The target was a putative archaeal nucleotidyltransferase.

Target sequence: MNASGSKISLADERRERAVEEFVKRATQRYGNRIRSVTLFGSVARGAAGEESEIDILVVIDEEDFRLRRKLIGLSFDILLETGGDLSVKVLSDRDFQARKTHSFLRNVLAEGAKLA

Starting nanobody, numbered sequentially rather than by an antibody scheme: EVQLVESGGGVVQPGGSLRLSCAASGFTSTFAPMAWYRQAAGIERELIASIDIVDNTNYVDSVKGRFTISRDNSENTMYLQMNSLRAEDTGLYYCARISLGRPGYYYWGQGTLVTVSS

Modelled complex:
């Protein structure tokens, strides 16, 4: 991990703002339905270029396709406002618990950073 | 340029208190997850306390009830209030901040030394 004093690119700043806004708005609007928000993706392994999207996993209390759509729609609003591109994936807590030992979620849990 | 600077370390007697500060500068976002890590001699750095974007906090068992993490987003500063200090709390305390723009990347401070001795 890198020491302080690093320079942040404009793309990184844009993504920083986008992620911050997503988590703030999602938890403000739907916080009682959200079990966790986790940052992950190919950038987490240090291979990403300037164009890489940021992946966010939102675990919600129970399946709700309307809430899933609202959370994905929020990411689109934030893209328009900030220029930061977020890929939001939504799982119910039941699906999360059932699949967390499978390869995808195992990698998210091992490499991701919990935001909320 | 972004920077994290710890302060507040020192020498204190067992049972005493210290308040550590971590001043963050250069970041465009004010609500990133942050944490305190501790490194005793000959041991890997260990997470001891964390605070997420919405101010949920977590602590390792050895510090629960004695340490309190908090932050002031208007001053871009995180704190660790350490009470009832013990000899085993001696170590170098690091501030860490997750990069929201580069997943898996962390920013670290230089560390501040805490020595608990009679």
């Amino acid at each position: 991990m890198n020491a302080s004093g690093s320079k942040i690119s404009l793309a990184d700043e844009r993504r920083e703002r986008a992620v911050e806004e997503f988590v703030k708005r999602a938890t403000q609007r739907y916080g009682n339905r959200i079990r966790s928000v986790t940052l992950f993706g190919s950038v987490a392994r240090g291979a990403a270029g300037e164009e890489s999207e940021i992946d966010i996993l939102v675990v919600i209390d129970e399946e709700d396709f309307r809430l899933r759509r609202k959370l994905i729609g929020l990411s689109f609003d934030i893209l328009l406002e900030t220029g930061g591109d977020l890929s939001v994936k939504v799982l119910s807590d039941r699906d999360f618990q059932a699949r967390k030992t499978h390869s995808f979620l195992r990698n998210v849990l091992a490499e991701g950073a919990k935001l909320a | 340029e972004v920077q994290l600077v710890e302060s507040g370390g020192g020498v204190v007697q067992p049972g005493g208190s210290l308040r550590l500060s971590c001043a963050a500068s250069g970041f465009t976002s004010t609500f990133a997850p942050m944490a305190w890590y501790r490194q005793a001699a000959g041991i890997e750095r260990e997470l001891i306390a964390s605070i997420d974007i919405v101010d949920n906090t977590n602590y390792v068992d050895s510090v629960k009830g004695r340490f309190t993490i908090s932050r002031d987003n208007s001053e871009n500063t995180m704190y660790l209030q350490m009470n009832s200090l013990r000899a085993e709390d001696t170590g170098l305390y690091y501030c860490a901040r997750i990069s929201l723009g580069r997943p898996g990347y962390y920013y670290w401070g230089q560390g501040t030394l805490v020595t608990v001795s009679s």

All structures and binding outcomes described here were computed predictions, not measurements.

Trial 1 combined I98L+G104M, and its predicted binding outlook was negative relative to the starting design, the first reference. In the binder's CDR3 loop, I98 had rested against target A113, while G104 had no lasting contact. The variant could not be placed reliably on the target, so neither mutation could be singled out, and the pair was dropped.

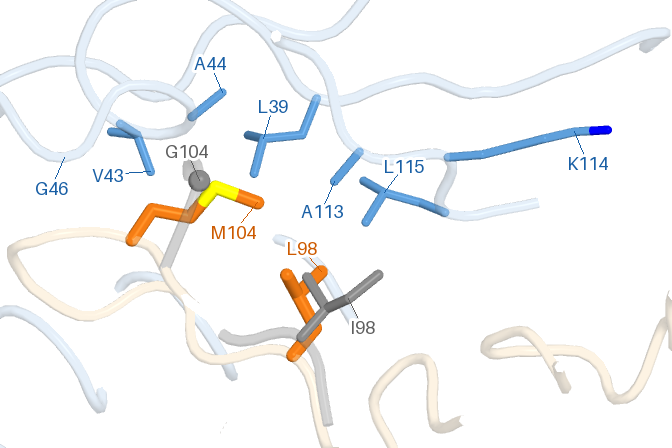
I98L+G104M near target V43, A44 and A113, with old side chains in gray, new ones in orange and target residues in blue. Dashes in these pictures mark polar contacts in a single prediction; the text follows the consensus of the predictions, so the two can differ.

Trial 2 made G104M alone, and the predicted change in binding was a large decrease. Again the binder's placement was uncertain. Glycine fits tight spaces and allows backbone angles that other residues resist, so G104 may have served the loop without gripping the target itself. The reference stood.

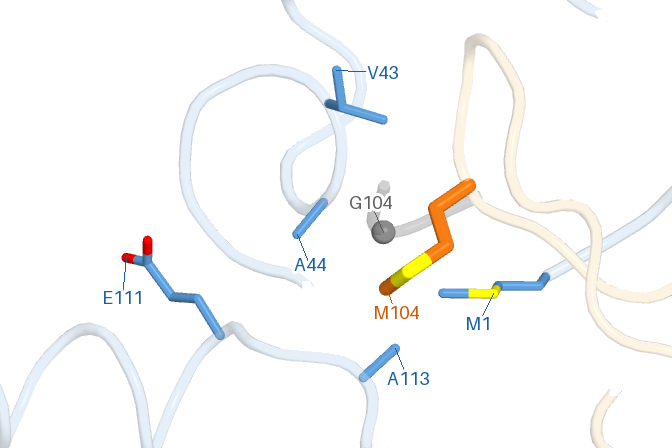
G104M with target V43, A44, E111 and A113.

In trial 3, F31I+I98L raised the predicted affinity. In CDR1, binder I31 kept the phenylalanine's backbone hydrogen bond to target E20 and its packing against E20 and K24. Binder L98 met target A113 as isoleucine had, while binder F27 lost contact with target I8. These contacts did not explain the gain or assign it to either mutation. Both were carried into the new reference.

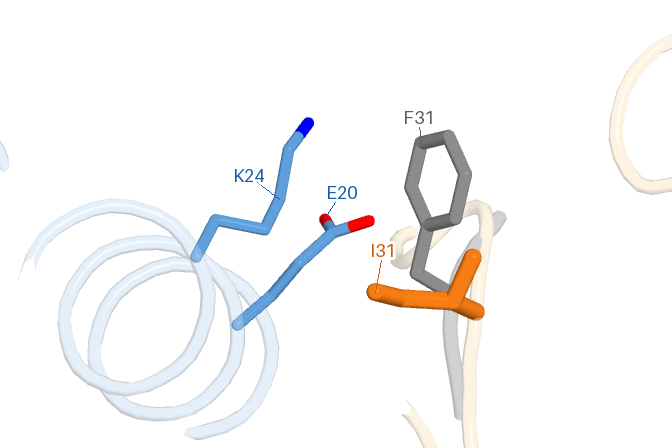
F31I beside target E20 and K24.

Trial 4, I31R+I53M, probably left the nanobody binding more tightly, according to the prediction. In CDR2, binder M53 preserved the packing against target V23 and L115 and the backbone hydrogen bond with L115, and it also reached target E20. Methionine is longer and more flexible than isoleucine, which may have helped it span this helix and strand. Binder R31 kept the backbone bond to target E20 but lost the packing against E20 and K24. The pair became part of the reference.

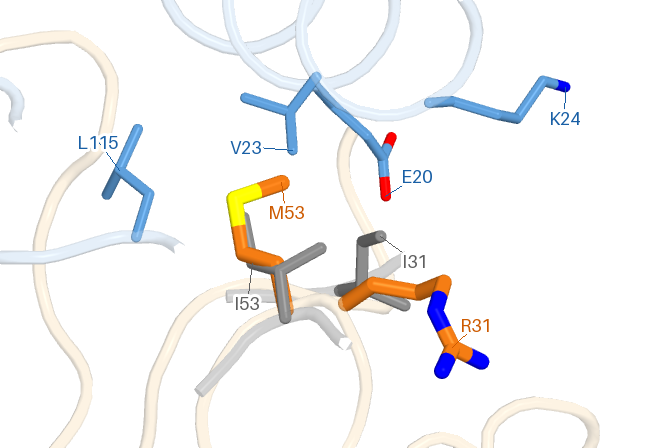
I31R+I53M with target E20, V23, K24 and L115.

With S29W+R31Y included, the trial 5 binder was expected to underperform the reference. In CDR1, W29 added packing against target R17 but gave up the serine's hydrogen bond to target E16, and binder G101 lost its backbone bond to the same glutamate. Binder Y31 retained the backbone bond to target E20. Extra aromatic surface seemed a poor exchange for polar contacts on this acidic helix, and neither mutation was kept.

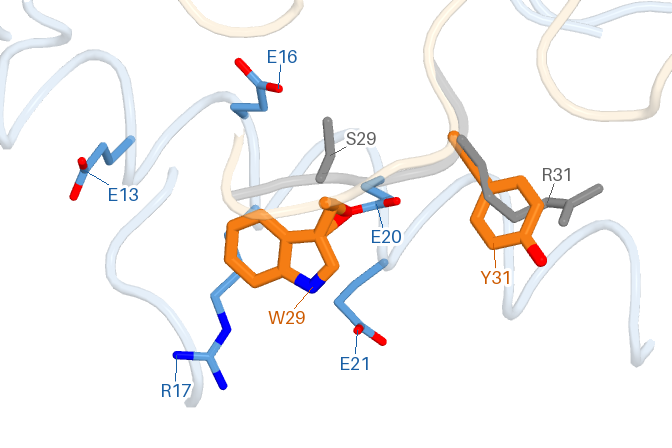
S29W+R31Y with target E16, R17 and E20.

For L100Y in trial 6, the computed binding outlook was negative. The CDR3 leucine had lain against target E16, V19 and E20, with a backbone hydrogen bond to E16. Tyrosine reached target L39 and V43 but lost that bond and the E20 contact. Its binder neighbors also let go, G101 of target E16 and R102 of target D12, suggesting that the larger ring displaced the loop. L100 stayed.

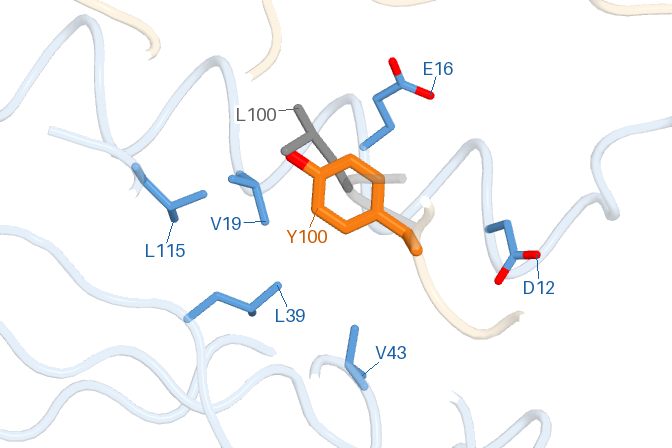
L100Y near target E16, V19, L39 and V43, with the old binder laid onto the new pose.

Trial 7 introduced Y107D, for which the modelled change in binding was a decrease. This CDR3 tyrosine had packed against target S6, which aspartate only grazed. Farther away, binder S29 rearranged its hydrogen bonds, and binder T30 and R31 lost their backbone bonds to target E20. A short, charged side chain probably could not replace the ring's broad surface against the target's N-terminal segment. Y107 was retained.

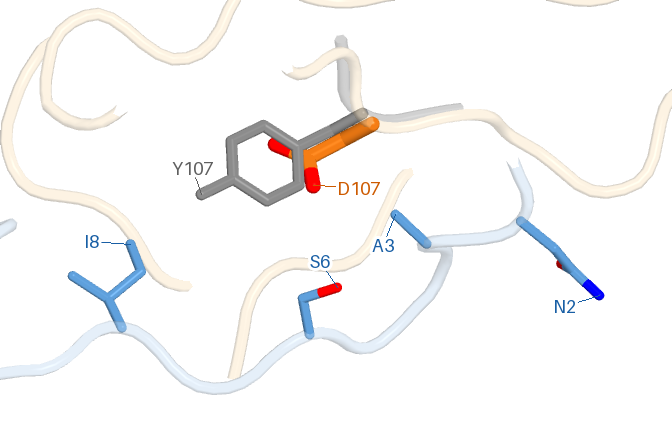
Y107D with target N2, A3, S6 and I8.

In trial 8, the effect of G101A was to raise the predicted affinity. The CDR3 glycine had made backbone hydrogen bonds to target R15 and E16, whereas alanine packed against target D12 and R15. Binder F27 regained target I8, although binder R102 now lay near the like charge of target R15. The added methyl group may have filled a small space or steadied the loop enough to outweigh the lost bonds. This variant became the reference.

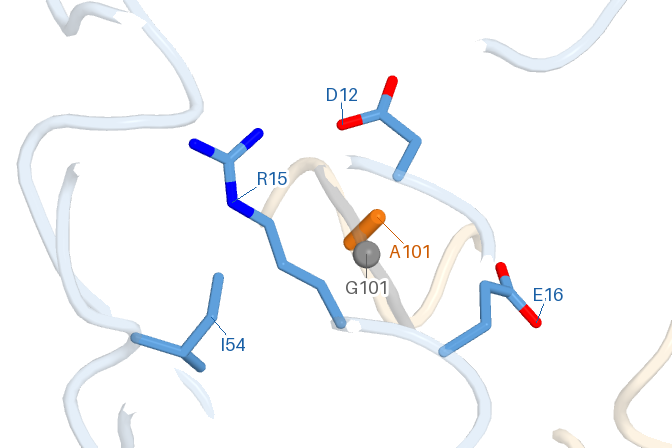
G101A with target D12, R15, E16 and I54.

Trial 9, G104Y+Y105F, was predicted to leave the nanobody binding much less tightly. Binder G104 had only brushed target E111, while tyrosine packed against it and hydrogen-bonded to its backbone. Binder position 105 lost its faint contact with target N2, and binder Y107 lost target I8. As in trial 2, a bulky replacement for G104 may have disturbed the loop, here despite making new contacts. The pair was discarded.

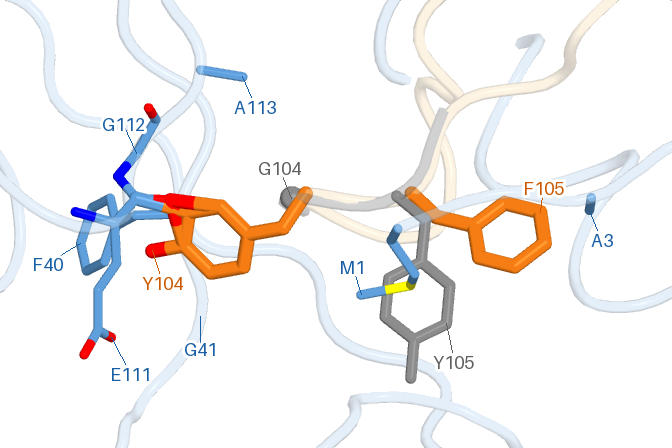
G104Y+Y105F with target F40, E111, G112 and A113.

As long as it carried P33L+R102H, the trial 10 binder was expected to fall far short of the reference. In CDR1, P33 had sat against target L115, but leucine merely skimmed target K114. In CDR3, histidine lost the arginine's salt bridge to target D12 and scarcely reached target V43. Binder L100 and Y107 also lost packing. Either mutation could have caused the drop, and neither was adopted.

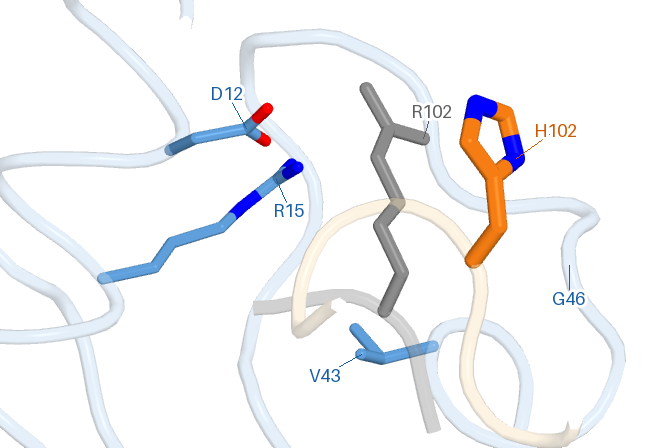
R102H with target D12, R15, V43 and G46.

Trial 11 paired P33L+L100K, and its predicted binding outlook was strongly negative. No dependable arrangement of the complex emerged, so the new contacts were unknown. The mutations removed the binder proline that met target L115 and put a charge where leucine had covered the hydrophobic target V19. P33L had now appeared in two large losses, though never alone. The reference was unchanged.

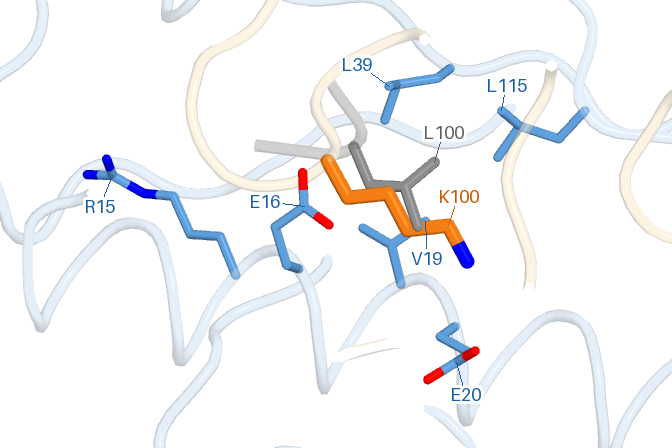
L100K near target E16, V19, E20 and L39, with the variant laid onto the earlier design's pose.

For F27R+V54S in trial 12, the computed change in binding was a large decrease. In CDR1, R27 traded packing against target I8 for a salt bridge with target E13. In CDR2, serine lost the valine's close fit against target T27 and A116. Binder V2 also lost packing against target S6, and binder T30 and R31 lost their backbone bonds to target E20. The new charge pair apparently could not compensate, and both mutations were set aside.

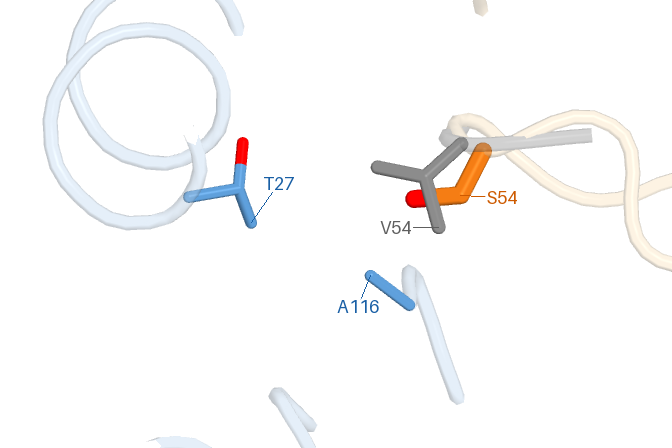
V54S beside target T27 and A116.

In trial 13, T30R+M53I lowered the predicted affinity. In CDR1, R30 kept the threonine's backbone hydrogen bond to target E20. Binder I53 kept its backbone bond with target L115 but packed only against target V23, losing the methionine's packing against E20 and L115. Binder A101 gained contacts with target E16, while binder Y107 lost target I8. The contacts pointed toward position 53, although this trial could not separate the mutations. The reference held.

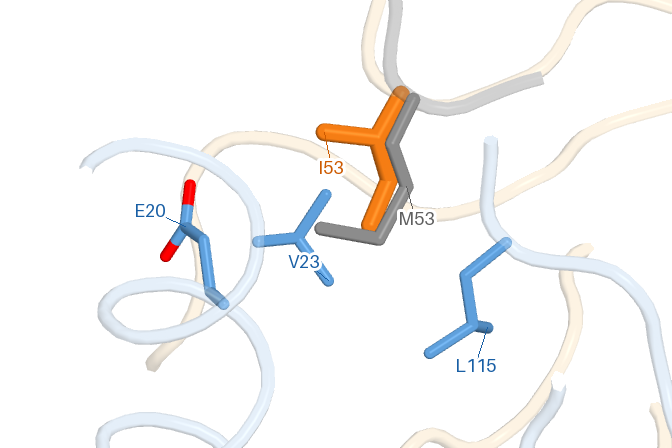
M53I with target E20, V23 and L115.

Trial 14, S99I+Y106Q, probably left the nanobody binding less tightly, as modelled. In CDR3, position 99 stayed at the fringe of target E16 and L39, while Q106 lost the backbone pairing that tyrosine had made with target N2. The salt bridge from binder R97 to target E16 also disappeared, along with some packing by binder F27 and L100. Such scattered losses suggested a shift in the loop, and the pair was not kept.

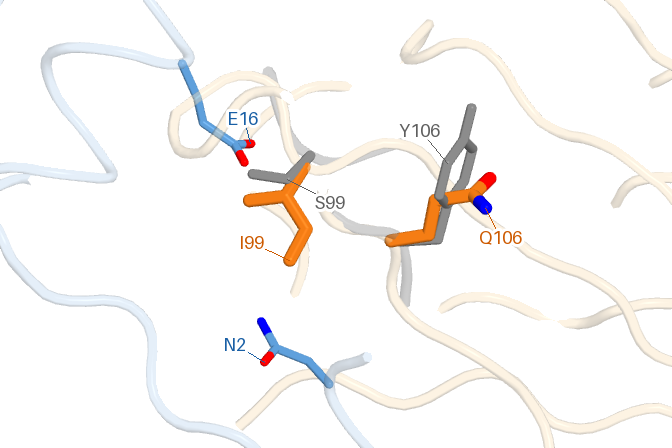
S99I+Y106Q with target N2 and E16.

With Y105F alone, the trial 15 binder was expected to track the reference closely. Both rings made only glancing contact with target N2, so the hydroxyl group seemed dispensable. This result also made G104Y the likelier cause of the large loss in trial 9. The reference kept Y105.

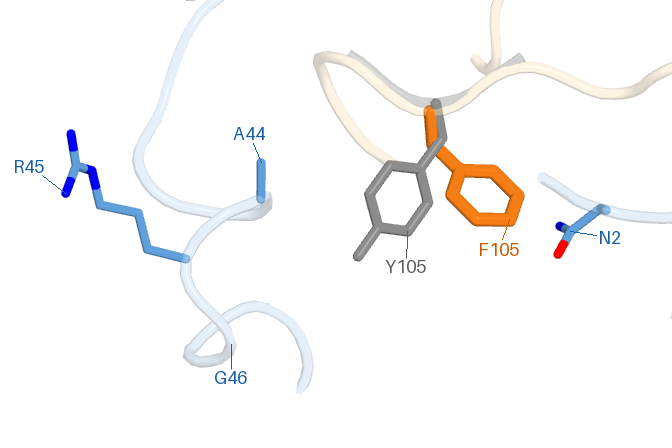
Y105F with target N2, A44, R45 and G46.

Trial 16 combined S99G+Y107I, with a negative predicted outlook for binding. Binder Y107 had packed against target N2, S6 and I8, whereas isoleucine only brushed target N2, A3 and S4. Binder G99 remained as peripheral as serine, and binder L100 lost target E20. The result agreed with trial 7 on the likely value of the ring at 107, though glycine might also have loosened the loop. Neither mutation went forward.

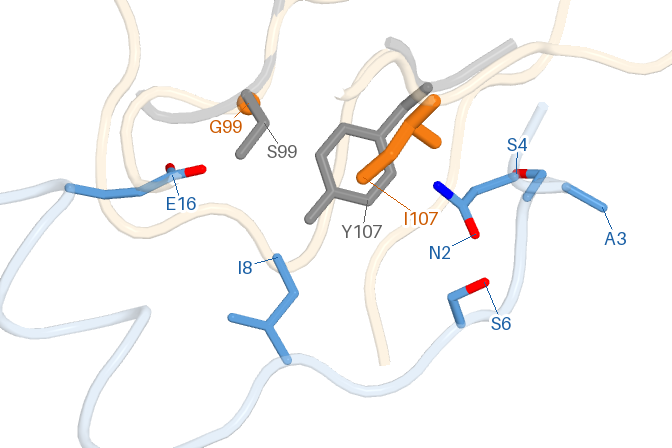
S99G+Y107I with target N2, S6, I8 and E16.

For S99D+R102L in trial 17, the predicted change in binding was a decrease. Binder D99 gained a hydrogen bond to target N2 but brought its negative charge close to target E16. Binder L102 packed against target V43 and R45, shedding both the salt bridge with target D12 and the like-charge approach to target R15. Repulsion at 99 and the missing bridge were each plausible causes. The reference remained in place.

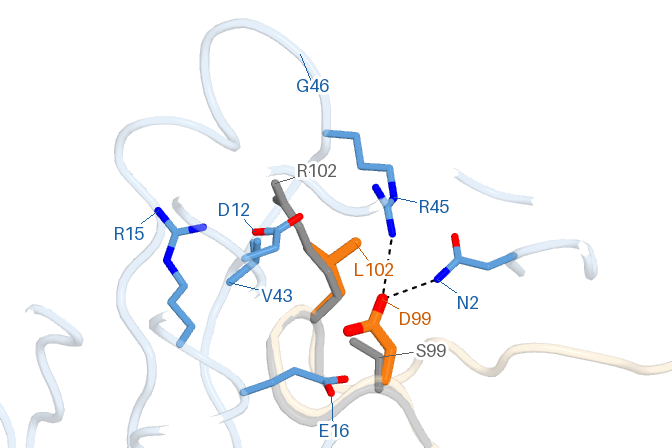
S99D+R102L with target N2, D12, E16, V43 and R45.

In trial 18, M53I on its own lowered the computed affinity. Isoleucine retained the packing against target V23 and L115 and the backbone bond with L115, but it no longer reached target E20. Binder Y107 again lost target I8. This isolated a preference for methionine, plausibly due to its reach, and suggested that position 53 had contributed in trials 4 and 13. M53 was kept.

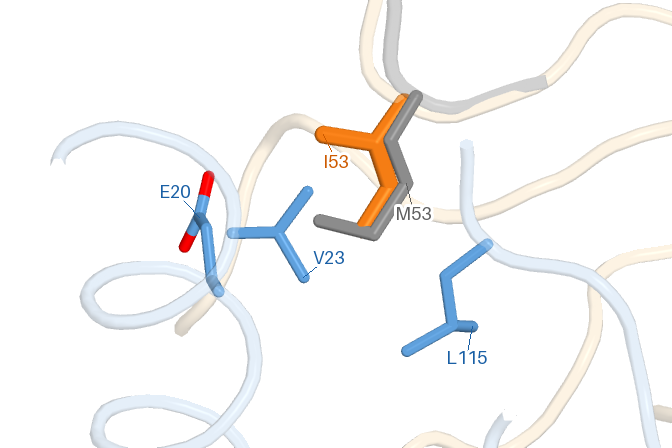
M53I among target E20, V23 and L115.

The best design overall was the reference from trial 8, which differed from the start by F31R+I53M+I98L+G101A. It was predicted to bind far better than the starting design, with moderate confidence in its modelled interface.

Final sequence: EVQLVESGGGVVQPGGSLRLSCAASGFTSTRAPMAWYRQAAGIERELIASIDMVDNTNYVDSVKGRFTISRDNSENTMYLQMNSLRAEDTGLYYCARLSLARPGYYYWGQGTLVTVSS

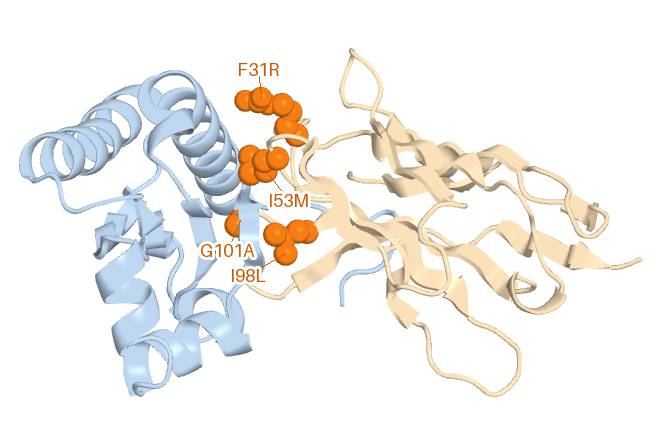
The whole final complex, with the target in pale blue, the binder in pale orange and the side chains that differ from the start as orange spheres.

Taken together, the predictions favored a binder that held three parts of this target. Along the target helix containing D12 to K24, they favored alanine at binder position 101 and leucine over tyrosine at 100. Binder R97 and R102 formed salt bridges with target E16 and D12, respectively, while the small, polar binder S29 and the backbone at 30 and 31 hydrogen-bonded to target E20. Between that helix and the target's C-terminal strand, the best design used nonpolar side chains: methionine at 53, whose benefit was isolated, together with P33, V54 and L98, with binder P103 against nearby target L39 and F40. The separate contributions of binder R31 and L98 remained unresolved. Along the target's N-terminal segment, it relied on backbone pairing by binder V2, Y106 and W108, with aromatic rings at 27 and 107 covering target I8.

The predictions argued most strongly against bulk in place of binder G104, and also against losing the ring at 107. With less certainty, because the mutations came in pairs, they disfavored replacing binder P33 or R102, putting an acid at 99, or making 27, 54 or 100 polar or charged. New contacts tended not to improve predicted binding when they came at the cost of these existing ones.